Target, the ribonuclease P protein component from Chloroflexota: MSLPTKQRIRHPAEFRRVFACGRRVSSEFVNVVVLTNDLPYPRVGLSVSKRVGGAVVRNLVKRRIRNSFAEMNLNSGWDIVVTARPQASEVSFTELDRAIKKSIERAGVNLTEIRESGVAI

Starting design, a 65-residue minibinder: QYPYGGYLARIKNPEEFAEWAREVGEFIRELVKSPEELIAEIAEFLRENGLDTEERARILREVLQ

Predicted complex (target, then binder):
């Protein structure tokens, strides 16, 4: 299961902008960088550090990250870049998935569209 | 544009810059024709934003090719 082509970050300028300006959240297994966009959908970029290992290991980790994103309900208007750190190959999918979701939430990309807007019930 | 206040503008040491360059390079490498083009792409971006230095130019050459 993969993201539609328009929801993938694909151009050098887009990556440069996210990495230069985005809000960065680092954890043991992943670095997450987010930046608002003006699109009616989210966009995602994925990478696995060369230090993770050879091509087979890196492809496995990348597939796990894609699977994690496939189950997320991401808000529109965000560019999200996730980089797997070397330790990501040493943990279970469940641990990696939790780290990604927690990092995205800490970065301010809420997964719920209806939420408390500051109005008391 | 945005001249400062972003993460890149706040990077203070060469190791942090090298890590930034490696990360962004991993995403852009497959979108350009050669390592020389990758280095040039990032160096021009730095220059346009007033963030270039000789040390950073050396780091780009070291980590991207």
């Amino acid at each position: 299961m993969s993201l539609p082509t328009k929801q993938r970050i694909r151009h050098p300028a887009e990556f440069r902008r996210v990495f230069a300006c985005g809000r960065r959240v680092s954890s043991e297994f992943v670095n997450v960088v987010v930046l608002t966009n003006d699109l009616p959908y989210p966009r995602v970029g994925l990478s696995v550090s060369k230090r993770v290992g050879g091509a087979v290991v890196r492809n496995l980790v990348k597939r796990r990250i894609r699977n994690s994103f496939a189950e997320m309900n991401l808000n529109s208007g965000w560019d999200i870049v996730v980089t797997a750190r070397p330790q990501a190959s040493e943990v279970s999918f469940t641990e990696l998935d939790r780290a990604i979701k927690k990092s995205i939430e800490r970065a301010g990309v809420n997964l719920t569209e209806i939420r408390e807007s500051g109005v008391a019930i | 544009q945005y001249p400062y206040g972003g993460y890149l503008a706040r990077i203070k040491n060469p190791e942090e810059f090298a890590e930034w360059a490696r990360e962004v390079g991993e995403f852009i490498r497959e979108l350009v024709k050669s390592p020389e083009e990758l280095i040039a792409e990032i160096a021009e971006f730095l220059r346009e934003n007033g963030l270039d230095t000789e040390e950073r130019a050396r780091i780009l050459r070291e980590v991207l090719q």

The site centers on a helical stretch of the target carrying P12, A13, F15, R16, F19, A20 and C21. Nearby are the strand residues R24, N31 and S47 and the loop residue S49. The binder meets this surface with an N-terminal loop and its first two helices.

Every structure and binding verdict here comes from computation, with no experiment behind it. In each round, a script applies one or two swaps to the incumbent, the best design so far, and the variant is judged against it.

## Round 1: F27→E

F27, on binder helix 1, lies against target F15, F19, G45, L46, S47 and V81. Is F27→E a gain, a loss or neutral for predicted binding?

A loss, so the starting design stays. The variant cannot be placed on the target with confidence. Burying a carboxylate against a largely nonpolar patch probably costs water contacts that nothing replaces.

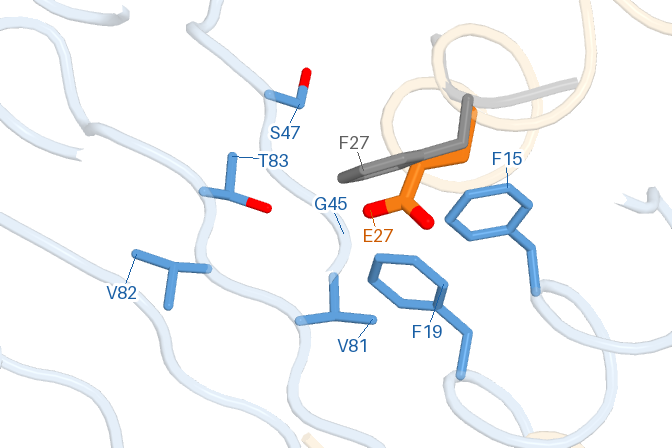
F27→E, laid onto the earlier pose near target F15, F19, S47 and V81, with the old side chain gray, the new one orange and target residues blue. The close-ups each come from a single predicted structure, whose polar contacts are dashed; the discussion ignores those that don't recur across predictions.

## Round 2: F27→A

The same binder ring reaches from target F15 and F19 across to S47 and V81. Does F27→A make this a weaker binder?

No, it is predicted to be far stronger, and it becomes the incumbent. A27 keeps only the contacts with target F15 and F19. Binder E26 gains target S49, while binder E23 loses its hydrogen bond to target N31 and binder I28 leaves target R16. The ring may have been too bulky, with a methyl group letting the helix seat better.

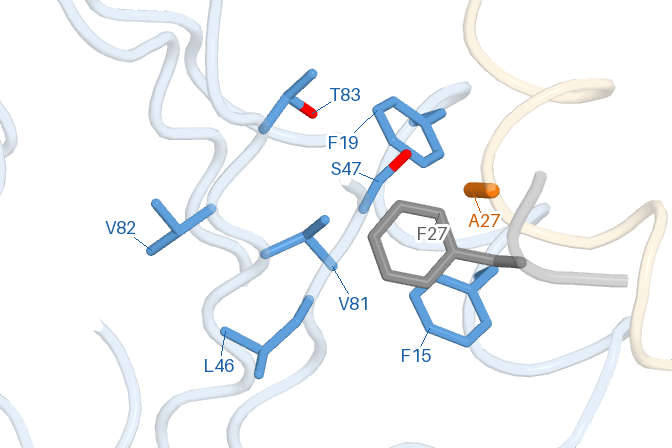
F27→A beside target F15, F19, L46, S47 and V81.

## Round 3: W20→F/L31→E

On binder helix 1, W20 hydrogen-bonds to the backbone of target F19 and rests against F19 and A20. Binder L31 touches target P12 and F15. Would W20→F/L31→E compromise the binder's hold?

Yes, the predicted hold is far weaker, and the incumbent stays. No reliable complex emerges. Phenylalanine lacks the indole's hydrogen-bond donor, and glutamate brings charge to a nonpolar contact, so either could be responsible.

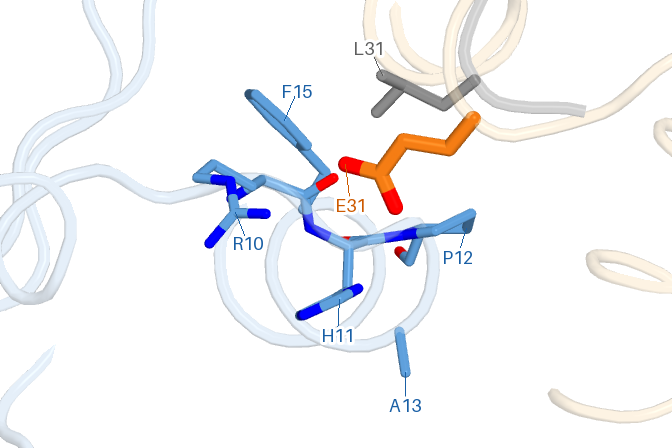
L31→E, laid onto the earlier pose near target H11, P12 and F15.

## Round 4: E23→Y/F45→L

Binder E23, on helix 1, touches target F19 and forms a salt bridge with R24. Binder F45, on helix 2, covers target R16 and A20. What is your verdict on E23→Y/F45→L: a help, a hindrance or neither?

A large hindrance to predicted binding, so neither swap is kept. The binder's placement becomes uncertain. Tyrosine cannot make the salt bridge and leucine offers less surface than phenylalanine, but the two effects cannot be separated.

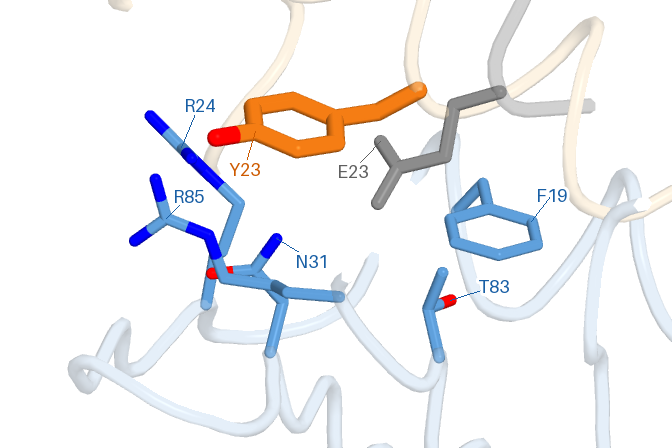
E23→Y near target F19, R24 and N31.

## Round 5: L8→M/V32→F

In the binder's loops, L8 touches target A20 and shares a backbone hydrogen bond with it, while V32 just grazes target P12. Which bin fits L8→M/V32→F: stronger binder, weaker binder or no change?

A much weaker binder by prediction, and the incumbent stands. M8 keeps both A20 interactions, and F32 settles against P12. Binder E19 and E30 gain salt bridges to target R24 and K62, and binder E26 gains a backbone hydrogen bond to target S47. However, binder L31 leaves target F15. That lost packing may matter, though the contacts do not clearly explain so large a drop.

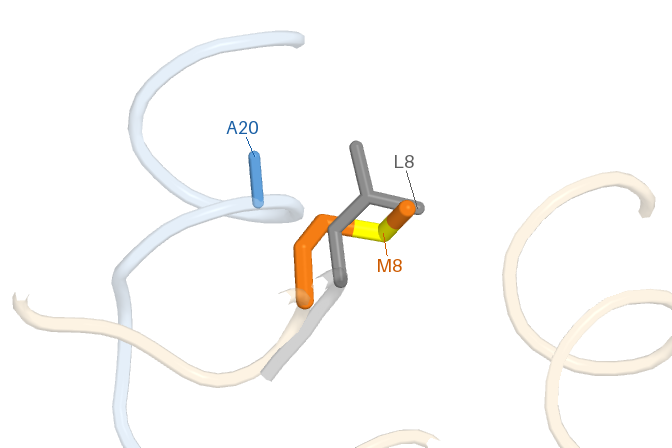
L8→M beside target A20.

## Round 6: W20→Y/I28→W

Binder W20 hydrogen-bonds to the backbone of target F19, and I28, further along binder helix 1, fits against target P12 and F15. Would you label W20→Y/I28→W a gain, a loss or neutral?

A large loss in predicted binding, and the pair is dropped. The variant has no dependable bound position. Tyrosine may not reproduce the indole's hydrogen-bond geometry, tryptophan may crowd position 28, or both.

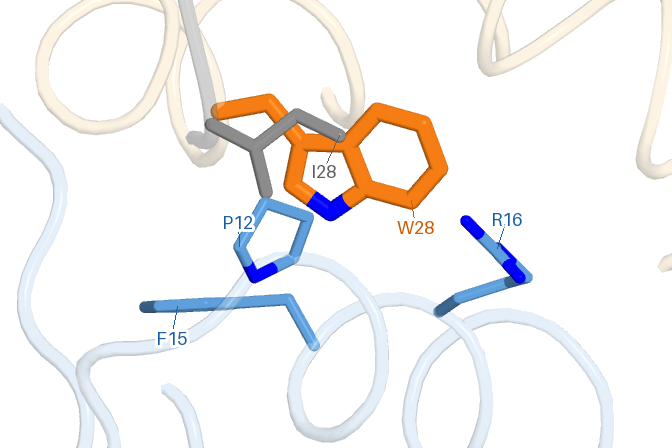
I28→W near target P12, F15 and R16.

## Round 7: G6→L/Y7→F

In the binder's N-terminal loop, G6 brushes target A20 and C21. Its neighbor Y7 shares a backbone hydrogen bond with target A20 and leans on R24. Does G6→L/Y7→F weaken binding?

Yes, predicted binding is weaker, so the incumbent remains. L6 meets A20, F7 keeps the tyrosine's contacts, and binder Y4 reaches target L35. These contacts do not account for the decline.

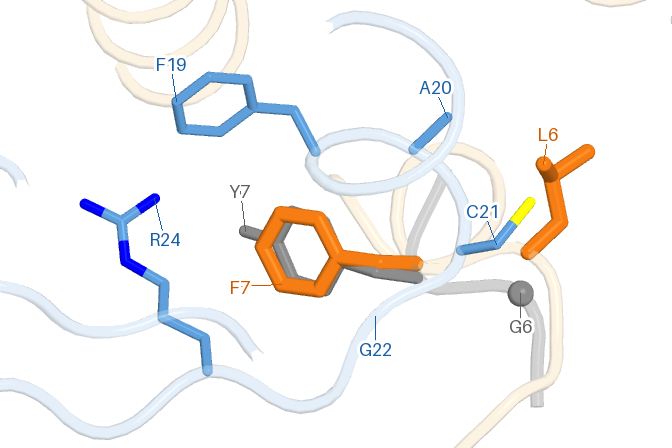
G6→L/Y7→F beside target A20, C21 and R24.

## Round 8: A27→K/E30→L

On binder helix 1, A27 nestles against target F15 and F19, while E30 only skims target R58 and K62. Is A27→K/E30→L likely to compromise the hold?

Yes, the modelled hold suffers badly, and both swaps are discarded. No trustworthy arrangement is found. A long, charged lysine seems ill suited to the two target rings, echoing glutamate in round 1, though E30→L may contribute.

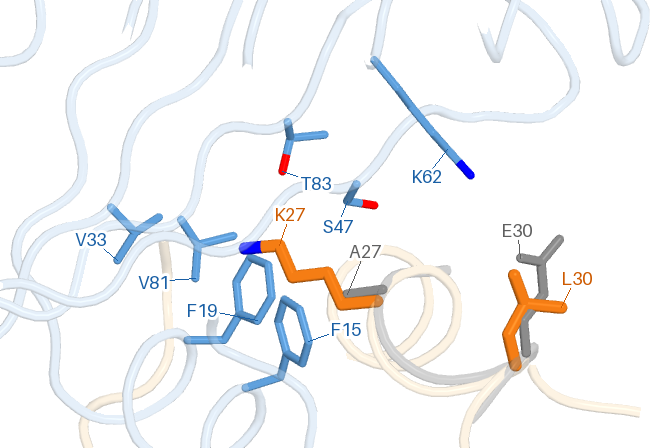
A27→K/E30→L, laid onto the earlier pose near target F15, F19, S47 and K62.

## Round 9: Y7→F

Binder Y7 pairs its backbone with target A20 and lies against target R24. Is Y7→F alone a help, a hindrance or neither?

A major hindrance to predicted binding, so tyrosine stays. F7 retains the backbone bond but loses the R24 contact, suggesting that the hydroxyl helps position the ring. That is at most a partial explanation, since F7 keeps this contact in round 7 and that variant still falls short, though by less.

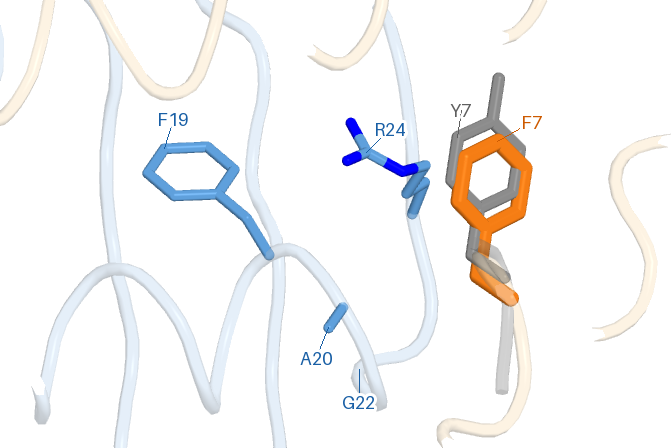
Y7→F near target F19, A20, G22 and R24.

## Round 10: G5→Y/E41→F

Binder loop residue G5 has no consistent target partner, while E41, on binder helix 2, forms a salt bridge with target R16. Where does G5→Y/E41→F belong: stronger binder, weaker binder or no change?

A stronger binder by prediction, and the new incumbent. Y5 finds no lasting partner either. F41 spreads over target P12, A13 and R16, with a backbone hydrogen bond to R16. Binder Y4 and I42 also gain contacts with target C21 and R16, respectively. A ring lying along the arginine may be worth more than the salt bridge, though neither swap is tested alone.

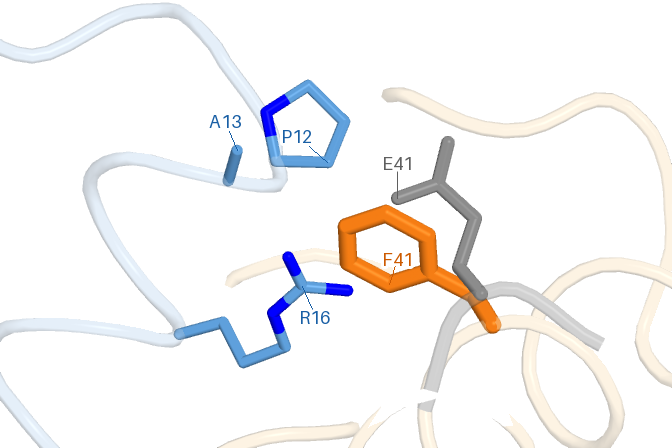
E41→F beside target P12, A13 and R16.

## Round 11: E26→D

E26, on binder helix 1, touches target S49. Does E26→D count as a gain, a loss or neutral?

Neutral for predicted binding, so E26 stays. D26 still reaches S49, although binder Y4 parts from target C21. This contact apparently tolerates a shorter acidic side chain.

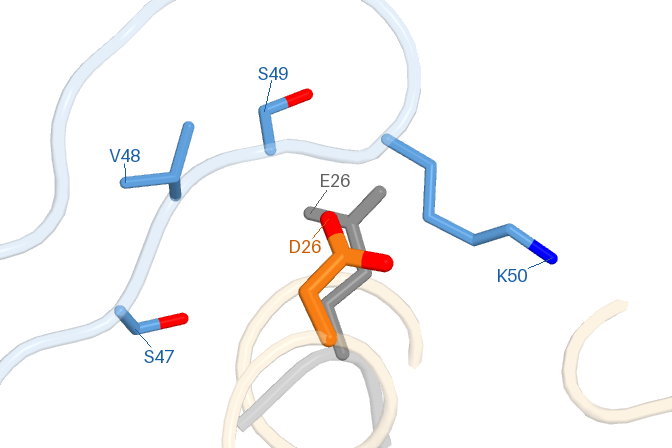
E26→D near target S47, V48, S49 and K50.

## Round 12: F41→V/I42→K

On binder helix 2, F41 covers target P12, A13 and R16, and I42 also touches R16. Does F41→V/I42→K make a weaker binder?

Yes, far weaker in the prediction, and the incumbent holds. The binder sits differently, with V41 against target R16 and A20, and K42 touching A20 and hydrogen-bonding to its backbone. Valine may be too small to cover P12 and A13, and lysine may be repelled by R16.

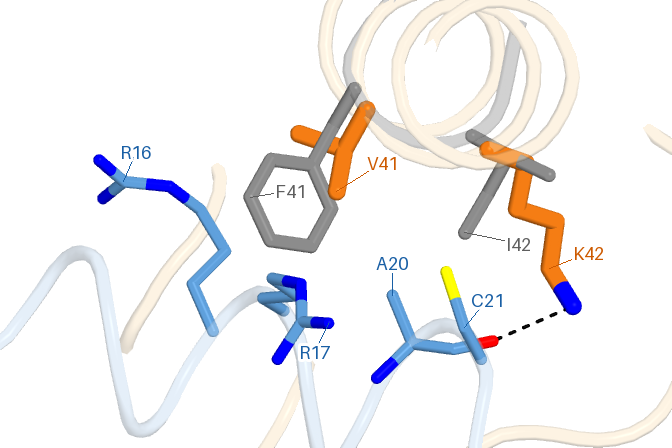
F41→V/I42→K near target R16, R17, A20 and C21, with the old binder laid onto the new pose.

## Round 13: D52→L

D52 lies in a binder loop and makes no regular contact with the target. Would D52→L compromise the hold?

Unlikely, as the predicted hold is about the same, and the swap is not adopted. L52 also stays off the interface. Binder Y4 and W20 lose packing against target C21 and F19, and binder Y7 loses its backbone bond to target A20. Individual modelled contacts can thus vanish without moving the verdict.

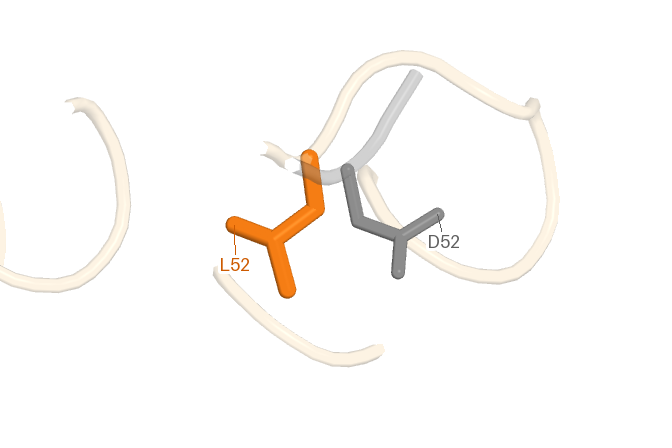
D52→L, with no target residue near enough to draw.

## Round 14: Y2→P

Y2, in the binder's N-terminal loop, has no persistent target contact. How do you judge Y2→P: a help, a hindrance or neither?

Neither, really, for predicted binding, and Y2 remains. Proline does not engage the target either, and its backbone restriction probably matters little so near the chain's end.

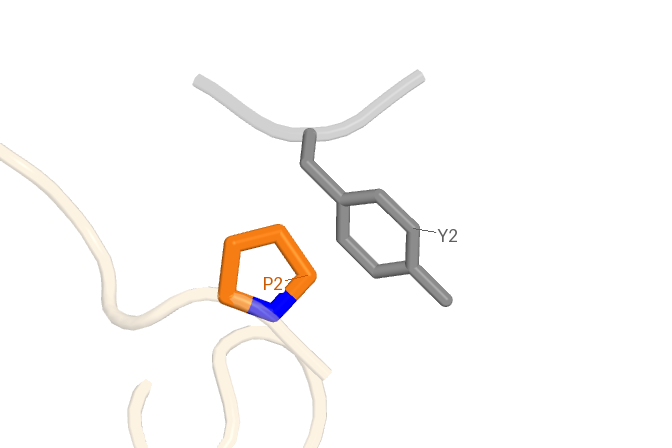
Y2→P, with the old binder laid onto the new pose and no target residue close enough to show.

## Round 15: L8→I/E23→I

Binder L8 sits against target A20, while binder E23 touches target F19 and pairs its charge with R24. How would you sort L8→I/E23→I: stronger binder, weaker binder or no change?

A far weaker binder as computed, so the incumbent stays. I8 preserves the A20 interactions and I23 still touches F19, but the salt bridge is gone. Binder Y7 and I42 also lose target R24 and R16, respectively. As in round 4, removing the acid is a plausible cause, but a second swap clouds the comparison.

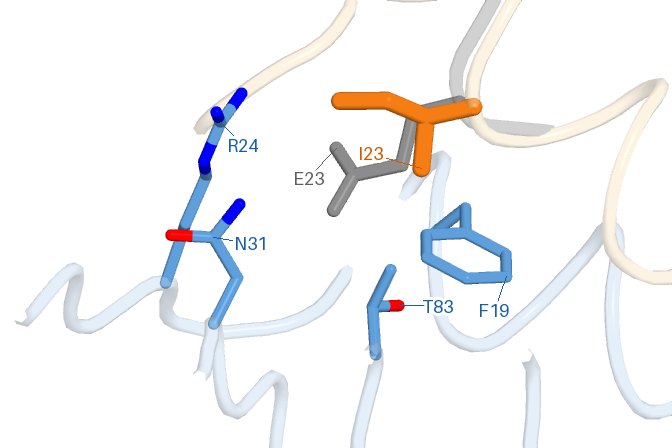
E23→I near target F19, R24 and N31.

## Round 16: Y2→P/E26→D

Binder Y2 lacks a regular target partner, and binder E26 touches target S49. Is the combination Y2→P/E26→D a gain, a loss or neutral?

Neutral for predicted binding, leaving the incumbent in place. P2 stays unengaged and D26 keeps S49. Two swaps that make little difference separately make little difference together.

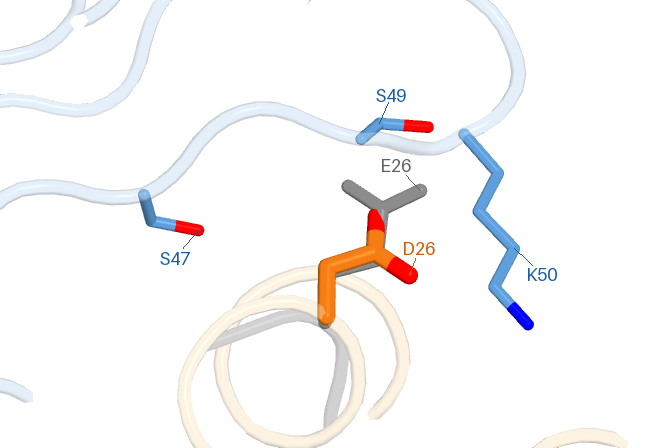
E26→D beside target S47, S49 and K50.

## Round 17: A27→Y/F41→Y

Binder A27 faces target F15 and F19, and binder F41 lies over target P12, A13 and R16. Does A27→Y/F41→Y weaken the binder?

Yes, predicted binding is much weaker, and neither swap survives. The complex can no longer be modelled with confidence. Tyrosine at 27 restores the bulk removed in round 2, making it the likelier cause, though the added hydroxyl at 41 cannot be ruled out.

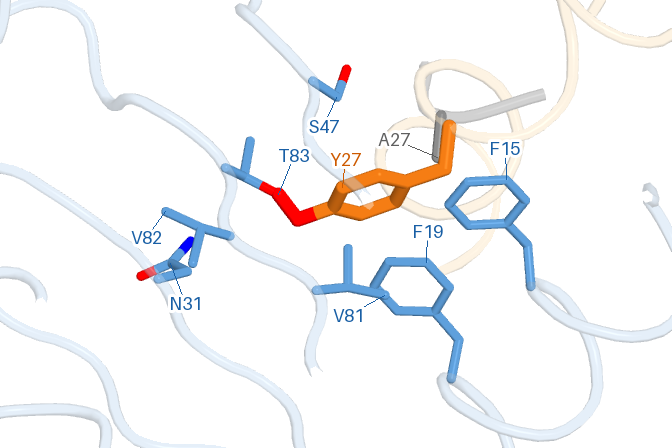
A27→Y near target F15, F19, S47 and V81.

## Round 18: Y5→G/V24→L

Binder loop residue Y5 has no stable target contact, and V24, on binder helix 1, touches only target F19. Would Y5→G/V24→L compromise the hold?

Unlikely: the hold is predicted to tighten, and this variant becomes the incumbent. G5 remains unengaged, while L24 reaches target F15 and R16 as well as F19. Binder I42 loses its contact with R16. The longer leucine plausibly fills spare room along the target helix, though the return to glycine may also play a part.

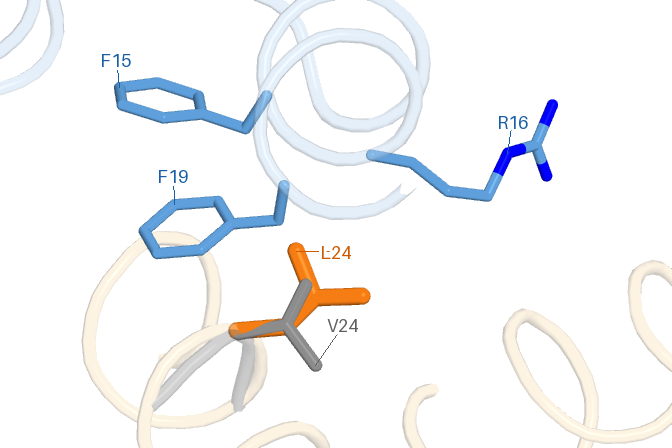
V24→L beside target F15, R16 and F19.

## What this target wants

The best design overall comes from round 18 and differs from the start by V24→L/F27→A/E41→F. It is predicted to bind far better than the starting design, with a confidently modelled interface.

Final design: QYPYGGYLARIKNPEEFAEWARELGEAIRELVKSPEELIAFIAEFLRENGLDTEERARILREVLQ

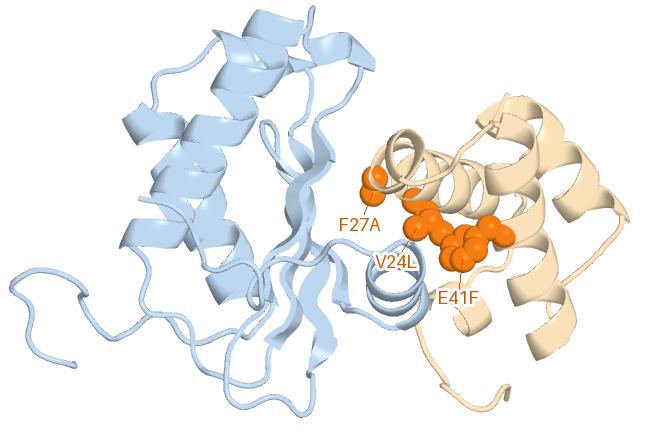
The whole final complex, with the target pale blue, the binder pale orange and the side chains that differ from the start as orange spheres.

The predictions favor a nonpolar face on binder helix 1, sized to fit target P12, F15 and F19: alanine at 27, leucine at 24 and 31, and isoleucine at 28. Alanine at 27 has the clearest support, since it brings a large improvement on its own. On binder helix 2, they favor phenylalanines at 41 and 45, which together cover target P12, A13, R16 and A20.

Polar contacts frame this core. Binder Y7 and L8 bond backbone to backbone with target A20, binder W20 hydrogen-bonds to the backbone of target F19, and binder E23 engages target R24 and N31. Tyrosine at 7 is directly favored over phenylalanine, whereas the evidence at binder positions 8, 20, 23, 24, 28, 31, 41 and 45 comes from paired swaps. Position 26 accepts either acid, and positions 2 and 52 tolerate the swaps tried.

The predictions argue against charge or aromatic bulk at binder position 27 and against removing the hydroxyl at 7. More tentatively, they disfavor replacing the tryptophan at 20 or the acid at 23, enlarging 28, putting charge at 31 or 42, and shrinking 41 or 45.